A minibinder for an F-type ATPase delta subunit, one substitution at a time

The target is the delta subunit of an F-type ATPase from a Candidatus Kaiserbacteria bacterium, possibly one domain of it. In ATP synthases, this subunit helps hold the catalytic head to the stator stalk. Structures and outcomes alike are computed here, not measured, so whether any of these designs really binds is unknown.

Target sequence: MATVEQLARRYAHAISHVSNEARVDDSSLVKNLVAHLKQNGRLKLLPHIARELENESARAQARAPKLEVAREEDKESAIKELHKKNVFETKVTVNRTLIRGWRVRTNNTLIDNSAKHSLVELYRNIIH

The site lies near the start of the target chain. Helical residues supply most of it, from Leu7 to Arg42, and a short loop at Arg23, Val24 and Asp25 interrupts them. It mixes greasy patches (Leu7, Ala14, Ile15, Val18, Leu29, Leu33) with charged residues: Arg10, Lys31 and Arg42 are basic, Glu21 is acidic.

The binder has 64 residues and meets this surface with two helices.

Starting binder: MSEKLKMAKEAFNELVRSIRAFVEREKKNGGDPKKIKKTLDPMLSPLFGILDIIIELEDLEEEQ

Backbone model:
Amino acid sequence: MATVEQLARRYAHAISHVSNEARVDDSSLVKNLVAHLKQNGRLKLLPHIARELENESARAQARAPKLEVAREEDKESAIKELHKKNVFETKVTVNRTLIRGWRVRTNNTLIDNSAKHSLVELYRNIIH
Amino acid sequence: MSEKLKMAKEAFNELVRSIRAFVEREKKNGGDPKKIKKTLDPMLSPLFGILDIIIELEDLEEEQ
């Protein structure tokens, strides 16, 4: 027998899944869910579902690849390169210490194509 | 596990893929957001009904 929290989590997970996979705005999905819950006399689940959606968003944000770009104008180029590597839905920040280019952290993996990284590697090769 | 649960999950996922295809086509064609939402509502409407079937069938499996 599913608890209120377990049921709310199932609805929240479904909304997140559909939003990501179908590229549908969350507001459209929530509108349809509210209508469904009202029709079935389950509208009291809504606050619990909202809480679980916040939890899903927090977990997804914690797992999201983190893209740092040296400059705002490097953002589109970096995203394009990451799509070639099947990395999507990145959390983008600007880090000017990279000088030029970008780096991304995914699942404990770091891919660094910044000018800063290139200079560090050049220095290491000179001094051994 | 029942074939009904497998079929319900496949129906859900096929509907999700159909909705994505529609959204991507309308975005590429520069569709009017209001018209897109109007067409999208009936496509979204059956999702939660199918989800309820999936939830019920999964609950039955947990009783084993």
């Amino acid at each position: 027998m599913a608890t209120v929290e377990q049921l709310a989590r199932r609805y929240a997970h479904a909304i997140s899944h559909v939003s990501n996979e179908a590229r549908v705005d969350d507001s459209s999905l929530v509108k349809n869910l509210v209508a469904h819950l009202k029709q079935n006399g389950r509208l009291k689940l809504l606050p619990h579902i909202a809480r679980e959606l916040e939890n899903e968003s927090a977990r997804a944000q914690a797992r999201a690849p983190k893209l740092e770009v040296a400059r705002e104008e490097d953002k589109e180029s970096a995203i394009k390169e990451l799509h070639k590597k099947n990395v999507f839905e990145t959390k983008v920040t600007v880090n000017r210490t990279l000088i030029r280019g970008w780096r991304v952290r995914t699942n404990n993996t770091l891919i660094d194509n910044s000018a800063k990284h290139s200079l560090v590697e050049l220095y290491r090769n000179i001094i051994h | 596990m029942s074939e009904k649960l497998k079929m319900a999950k496949e129906a859900f996922n096929e509907l999700v893929r159909s909705i994505r295809a529609f959204v991507e086509r309308e975005k590429k064609n520069g569709g009017d957001p209001k018209k897109i939402k109007k067409t999208l509502d009936p496509m979204l409407s059956p999702l939660f009904g199918i989800l309820d079937i999936i939830i019920e069938l999964e609950d039955l499996e947990e009783e084993q």

In the starting model, helix 1 of the binder lays Phe12, Val16, Ile19 and Arg20 along target residues Val18 to Ala22. Helix 2 brings a greasy row, Leu40, Leu44, Leu47, Phe48, Leu51 and Ile55, flanked by acids: Asp41 pairs with target Lys31, Asp52 with Arg42, and Glu58 and Asp59 with Arg10.

Each step below starts from the best design so far, and a substitution is carried forward only if the prediction improves. Try to answer each question before reading on.

1. Q: Val23 sits late in binder helix 1, and Leu40 early in helix 2. What does V23P + L40K do?

A: The predicted effect is negative. Val23 touches target Ala22, Arg23 and Val24 only lightly, and Pro23 keeps no lasting contact. Leu40 rests against target Val24, while Lys40 merely grazes that loop. Lys37 gains a hydrogen bond to target Ser28, but Asp41 loses its salt bridge with Lys31. Proline fits poorly inside a helix, which may contribute, though the two changes cannot be separated.

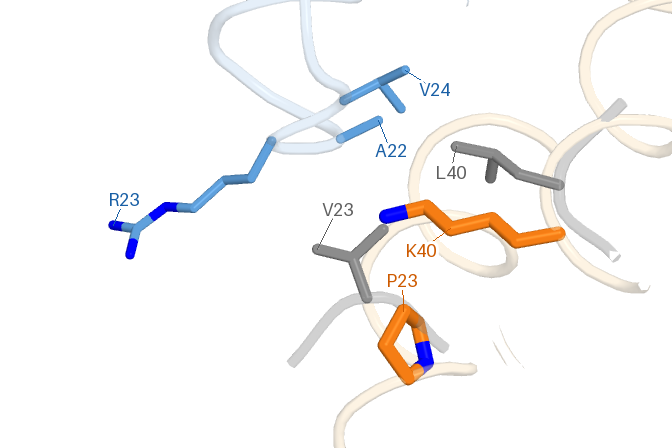
Binder substitutions V23P + L40K beside target Ala22, Arg23 and Val24, with the old side chains gray, the new ones orange and the target's residues blue. Dashes in these pictures mark polar contacts in a single prediction; the discussion ignores those that don't recur across predictions.

2. Q: Two arginines now enter helix 1 of the binder, F12R + E24R. How does the prediction respond?

A: Predicted affinity falls sharply. Phe12 covers target Val18, and Glu24 lightly touches target Arg23; with both replaced, the model gives no reliable placement for either arginine. One likely problem is charge, since Arg24 would bring a positive group towards the positive Arg23. The pair was tried together, so the blame stays shared.

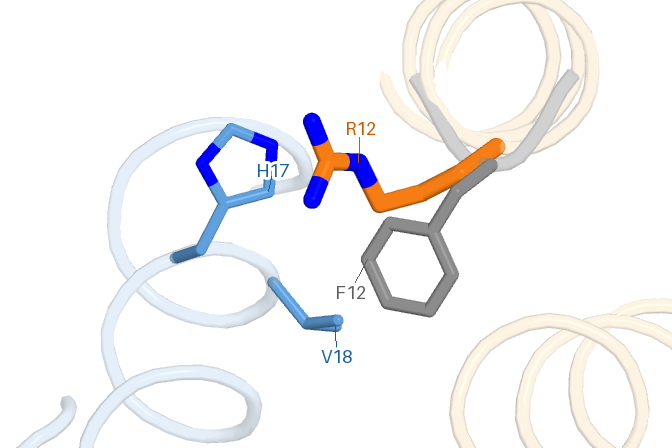
Binder substitution F12R, with target His17 and Val18.

3. Q: Helix 2 offers two greasy positions for larger, aromatic side chains: L47W + I55Y. Does the added bulk help?

A: No, predicted affinity falls by a large margin. Leu47 sits on target Val18, and Ile55 fits against Leu7 and Arg10. Neither new side chain settles into a dependable position. The aromatic rings may simply be too big for spaces that leucine and isoleucine already fill, but the step does not show which one matters more.

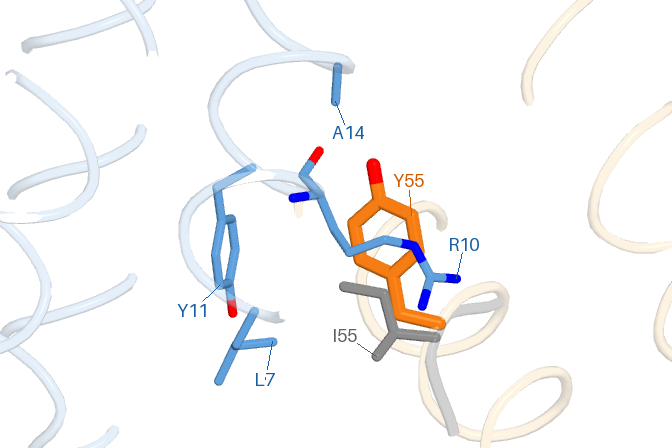
Binder substitution I55Y laid onto the earlier design's pose, with target Leu7, Arg10, Tyr11 and Ala14.

4. Q: Arg20, in the middle of helix 1, is long and positively charged. What if it becomes a short, neutral asparagine, R20N?

A: The predicted effect is strongly negative. Arg20 hydrogen-bonds to the backbone of target Glu21 and lies against Glu21 and Ala22, although it also sits near the like-charged Arg23. No trustworthy contacts can be read for Asn20. Losing a positive charge beside the acidic Glu21 is a plausible reason.

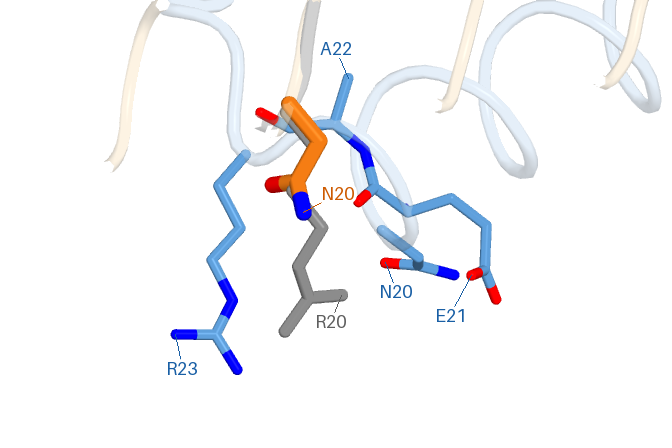
Binder substitution R20N, with target Asn20, Glu21, Ala22 and Arg23.

5. Q: Asp52 lies in helix 2. What follows when its charge is reversed by D52K?

A: Predicted affinity drops steeply. Asp52 hydrogen-bonds to target Tyr11 and His36 and forms a salt bridge with Arg42. The model cannot place Lys52 with any certainty. A positive side chain would be expected to repel Arg42 where a negative one attracts it.

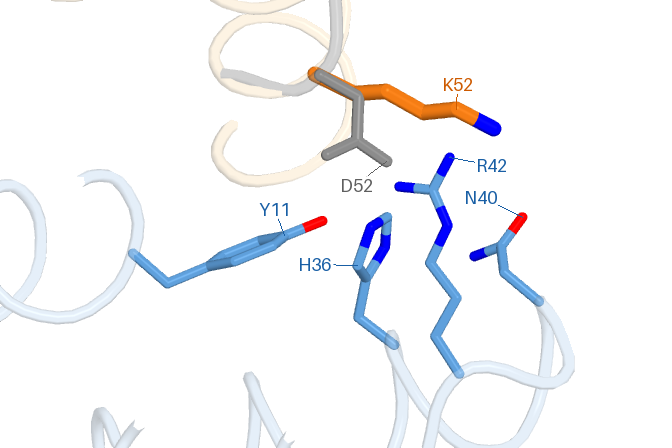
Binder substitution D52K laid onto the earlier design's pose, with target Tyr11, His36, Asn40 and Arg42.

6. Q: R20H + E58D touches both helices, swapping arginine for histidine and shortening an acid by one carbon. Is this milder pair tolerated?

A: It is not; the predicted effect is negative, and large. Before the change, Arg20 holds Glu21 and Ala22 while Glu58 pairs with target Arg10. Afterwards neither residue has a clear position. Histidine is mostly uncharged at neutral pH, so a weaker attraction to Glu21 may play a part, but E58D could be responsible as well.

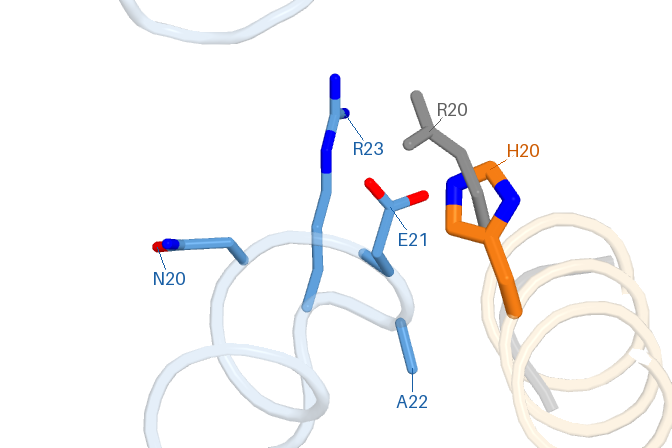
Binder substitution R20H, with target Asn20, Glu21, Ala22 and Arg23.

7. Q: Back at position 52, D52E keeps the negative charge and adds one carbon of length. Is charge enough?

A: Apparently not, as predicted affinity falls far below that of the best design so far. Asp52 serves target Tyr11, His36 and Arg42 together, and Glu52 has no well-defined placement. Since the charge is unchanged, the extra length is the likeliest difficulty.

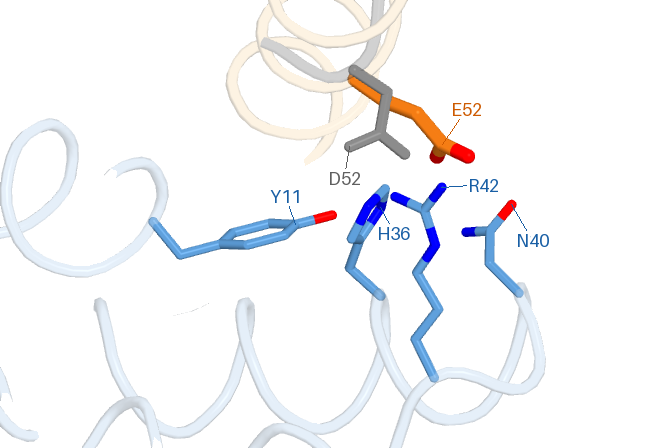
Binder substitution D52E, with target Tyr11, His36, Asn40 and Arg42.

8. Q: R20Y gives position 20 a large aromatic side chain with no charge. Can size stand in for arginine?

A: The predicted effect is negative, though less severe than with R20N. The contacts of Arg20 with Glu21 and Ala22 are replaced by an uncertain position for Tyr20. Again, the missing positive charge next to target Glu21 offers a reasonable explanation.

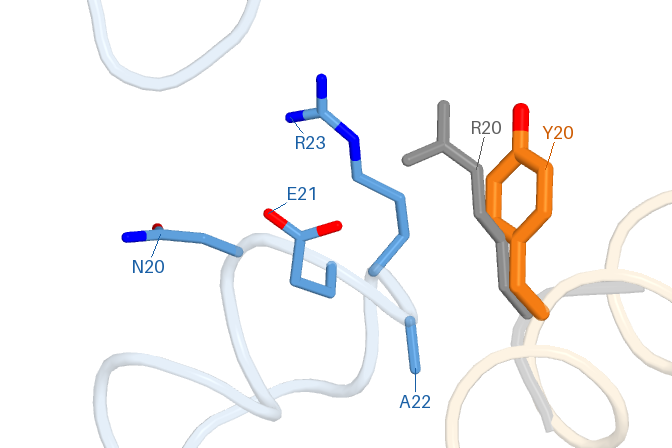
Binder substitution R20Y, with target Asn20, Glu21, Ala22 and Arg23.

9. Q: One phenylalanine goes into each helix with V16F + L51F. Does a greasier, bulkier surface gain anything?

A: Predicted affinity falls heavily. Val16 lies against target Glu21, and Leu51 against Tyr11 and Ala14. Both phenylalanines are left without a reliable pose. Crowding is a fair guess, given how much larger the new side chains are, but the two effects cannot be told apart.

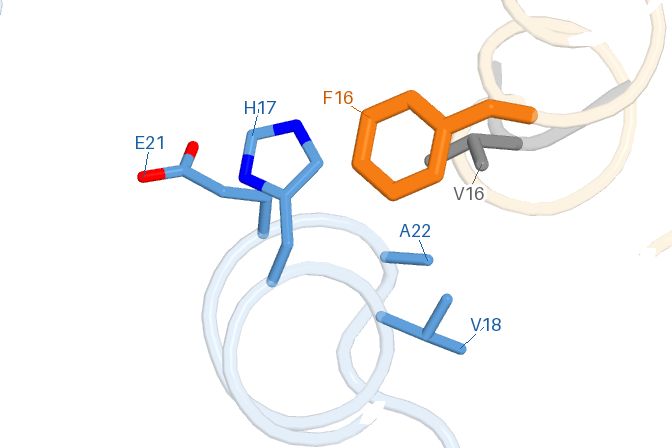
Binder substitution V16F, with target His17, Val18, Glu21 and Ala22.

10. Q: Methionine is long and flexible like arginine, but it has no charge. How does R20M fare?

A: Very poorly: the predicted effect is strongly negative. Arg20 has its hydrogen bond to the Glu21 backbone and its packing on Glu21 and Ala22, whereas Met20 cannot be placed with assurance. Length without charge seems not to be enough here.

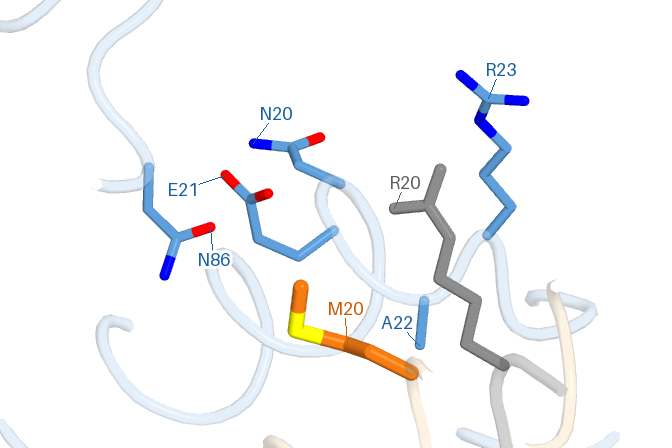
Binder substitution R20M, with target Asn20, Glu21, Ala22, Arg23 and Asn86.

11. Q: Leu40, at the start of helix 2, now becomes acidic through L40E. Does a negative charge suit the loop it faces?

A: Predicted affinity falls, by a plain rather than a drastic amount. Leu40 rests on target Val24, and Glu40 takes up no certain position. Val24 is greasy, so a charged side chain is probably a poorer partner for it than leucine.

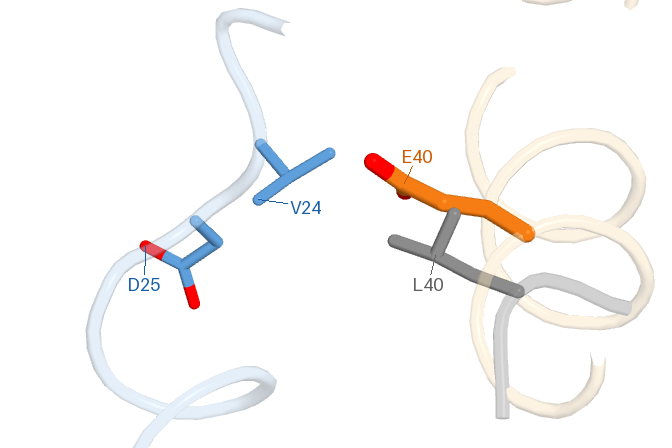
Binder substitution L40E, with target Val24 and Asp25.

12. Q: R20K + E58K keeps the positive charge at position 20 but reverses the charge at position 58. What is the net result?

A: The predicted effect is negative and large. Arg20 contacts Glu21 and Ala22, Glu58 pairs with target Arg10, and the model is unsure where either lysine goes. Lys58 would set positive against positive at Arg10, a likely cost. This pair therefore says little about R20K by itself.

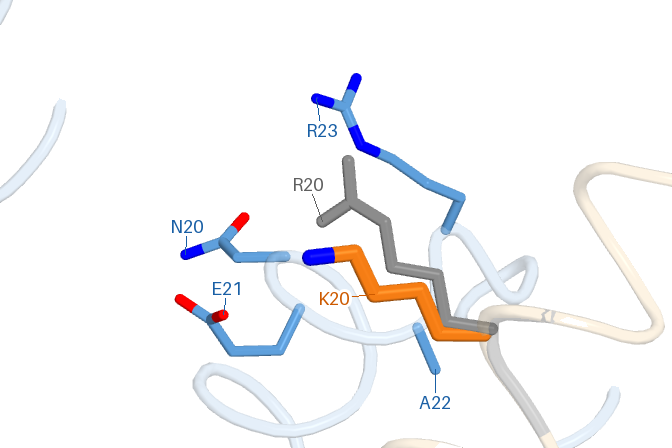
Binder substitution R20K laid onto the earlier design's pose, with target Asn20, Glu21, Ala22 and Arg23.

13. Q: Two lysines enter helix 2 with L44K + D52K, one replacing a greasy residue and one an acid. What happens?

A: Predicted affinity falls a long way. Leu44 nestles against target Ser28, Leu29 and Asn32, while Asp52 engages Tyr11, His36 and Arg42. Neither lysine is modelled clearly. D52K alone already brings a large predicted loss, so this step cannot show what L44K adds.

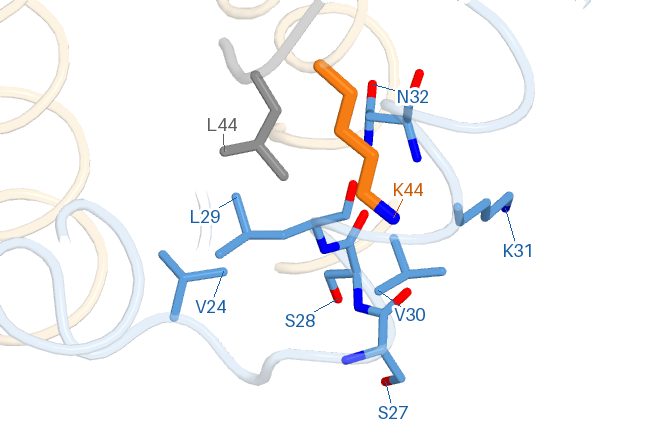
Binder substitution L44K laid onto the earlier design's pose, with target Val24 to Asn32 nearby.

14. Q: D41N + E58R neutralizes one acid of helix 2 and reverses another. How much do these charges count?

A: The predicted effect is strongly negative. Asp41 has a salt bridge with target Lys31 and Glu58 has one with Arg10; the replacements show no dependable contacts. Both changes remove a favorable charge pairing, which may explain the fall, but their shares remain unknown.

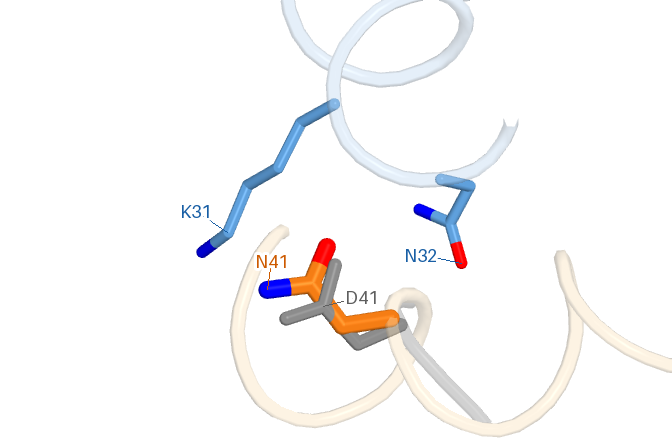
Binder substitution D41N laid onto the earlier design's pose, with target Lys31 and Asn32.

15. Q: V16Q + S45D adds polarity to both helices. Is the interface receptive to it?

A: Predicted affinity drops by a large amount. Val16 packs against target Glu21, and Ser45 only brushes Asn32. Gln16 and Asp45 both lack a settled position, so the contacts do not reveal which substitution does the harm, or how.

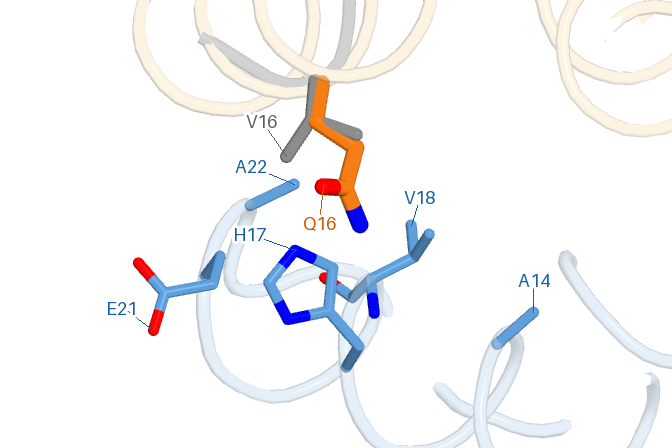
Binder substitution V16Q laid onto the earlier design's pose, with target Ala14, His17, Val18, Glu21 and Ala22.

16. Q: Glu3 lies near the beginning of helix 1, away from the target. Does E3L change anything?

A: Yes, the predicted effect is positive, and E3L joins the best design so far. Neither Glu3 nor Leu3 has a lasting target contact, so the interface does not explain the gain.

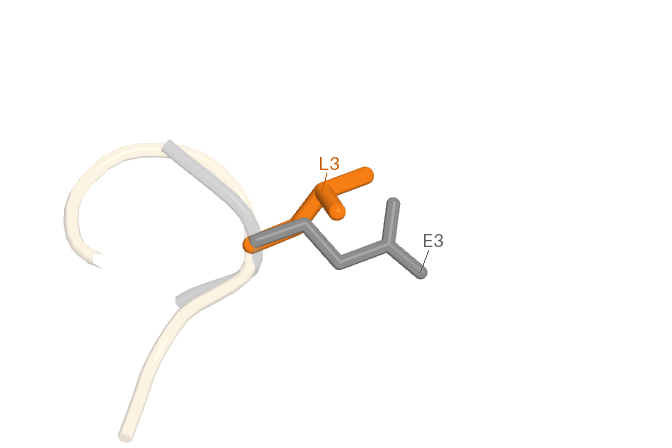
Binder substitution E3L, with no target residue close enough to be drawn.

17. Q: V23M + K34E lengthens a greasy side chain in helix 1 and turns a lysine near the start of helix 2 into an acid. Which way does the prediction move?

A: Predicted affinity rises, and both substitutions are carried forward. Val23 makes only light contacts, whereas Met23 sits firmly against target Val24, perhaps because it is longer. Position 34 has no lasting target contact before or after. Val16 loses its packing on Glu21 in this model. The gain belongs to the pair, not provably to Met23.

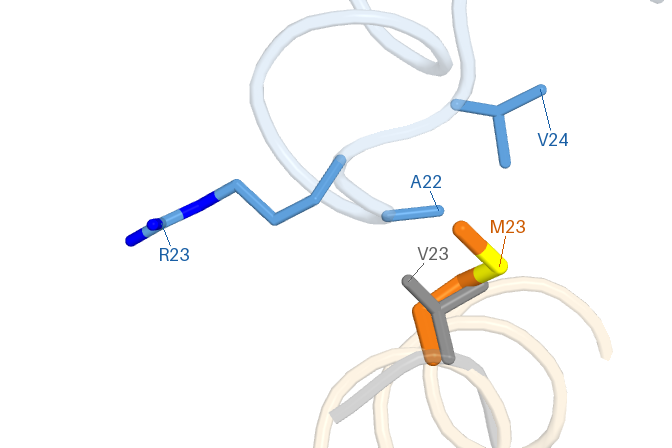
Binder substitution V23M, with target Ala22, Arg23 and Val24.

18. Q: I55V trims a single carbon from a greasy residue of helix 2. Does so small a cut register?

A: It does, and the predicted effect is negative. Val55 still packs on target Leu7 and Arg10, as Ile55 does, and Asp41 even gains a hydrogen bond to Asn32. The smaller side chain may fill the space less well, though the listed contacts do not show it. Ile55 stays.

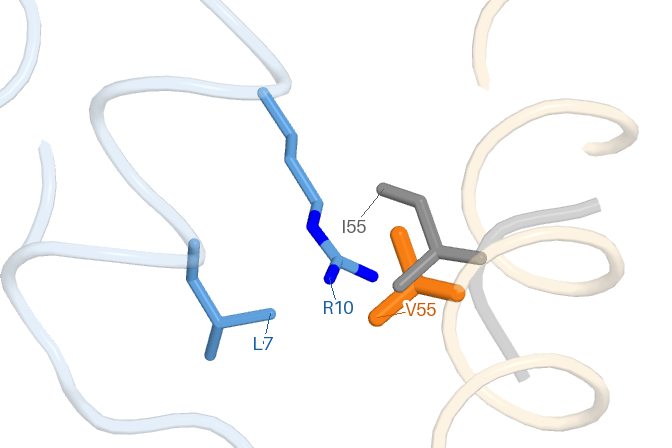
Binder substitution I55V, with target Leu7 and Arg10.

19. Q: R20K now comes alone, in the design that already carries E3L, V23M and K34E. Does lysine serve as well as arginine?

A: Better, according to the model: predicted affinity rises, and R20K is kept. Arg20 hydrogen-bonds to the Glu21 backbone, packs on Ala22 and sits near the like-charged Arg23. Lys20 packs on both Glu21 and Ala22 and forms a salt bridge with Glu21. That direct charge pairing may outweigh the lost hydrogen bond and the packing that Phe12 gives up on Val18.

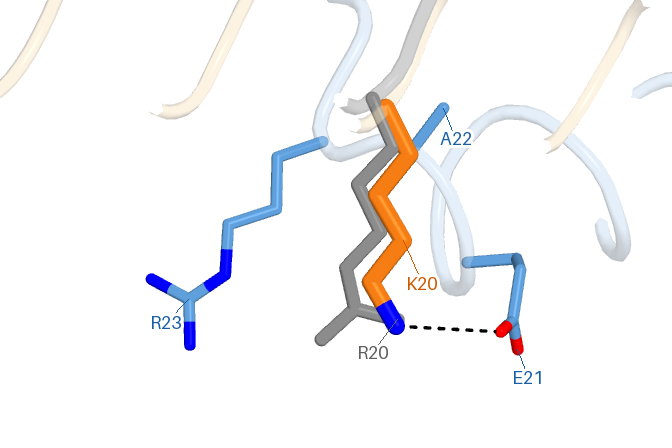
Binder substitution R20K, with target Glu21, Ala22 and Arg23.

The best design overall carries E3L, V23M, K34E and R20K, and its predicted affinity is far above that of the starting binder.

Final binder: MSLKLKMAKEAFNELVRSIKAFMEREKKNGGDPEKIKKTLDPMLSPLFGILDIIIELEDLEEEQ

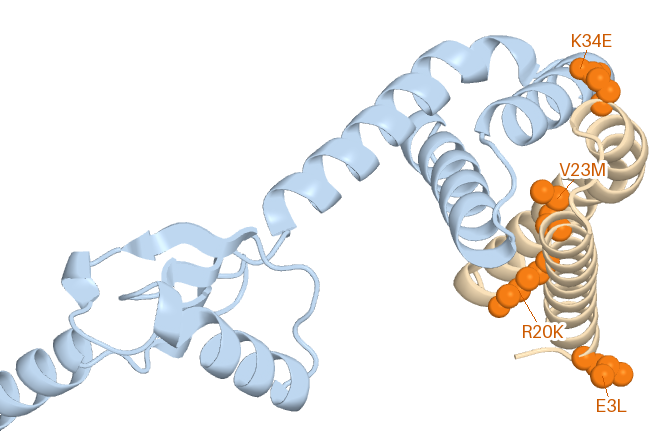
The whole final complex, with the target pale blue, the binder pale orange and the side chains that differ from the start shown as orange spheres.

What this target wants from a binder

The predictions favor a greasy row on helix 2 with charged residues at its edges. Leu40 suits target Val24, and both charged replacements there go with a predicted loss, one of them tested alone. Ile55 is preferred over the slightly smaller valine; tyrosine also fares badly, but only alongside L47W. Leu44, Leu47, Leu51 and, on helix 1, Val16 appear best left greasy and of moderate size, though they were changed only in pairs. Phe48 touches five target residues and was never varied.

Position 52 gives the clearest lesson: aspartate is favored over both lysine and the longer glutamate, facing Tyr11, His36 and Arg42. Acids at 41 and 58 match Lys31 and Arg10, with less certainty, because neither was tested alone.

At position 20, beside Glu21, the predictions favor a long, positive side chain. Lysine does best when introduced alone into the later design, while asparagine, tyrosine and methionine each lose ground on their own. Methionine at 23 is promising but arrived with K34E, and its contact with Val24 is not among the firm ones in the final model. The benefit of Leu3 remains unexplained.

What to avoid, on these predictions, is positive charge facing Arg10 or Arg42, charge against Val24, and oversized aromatics in a greasy row that already fits.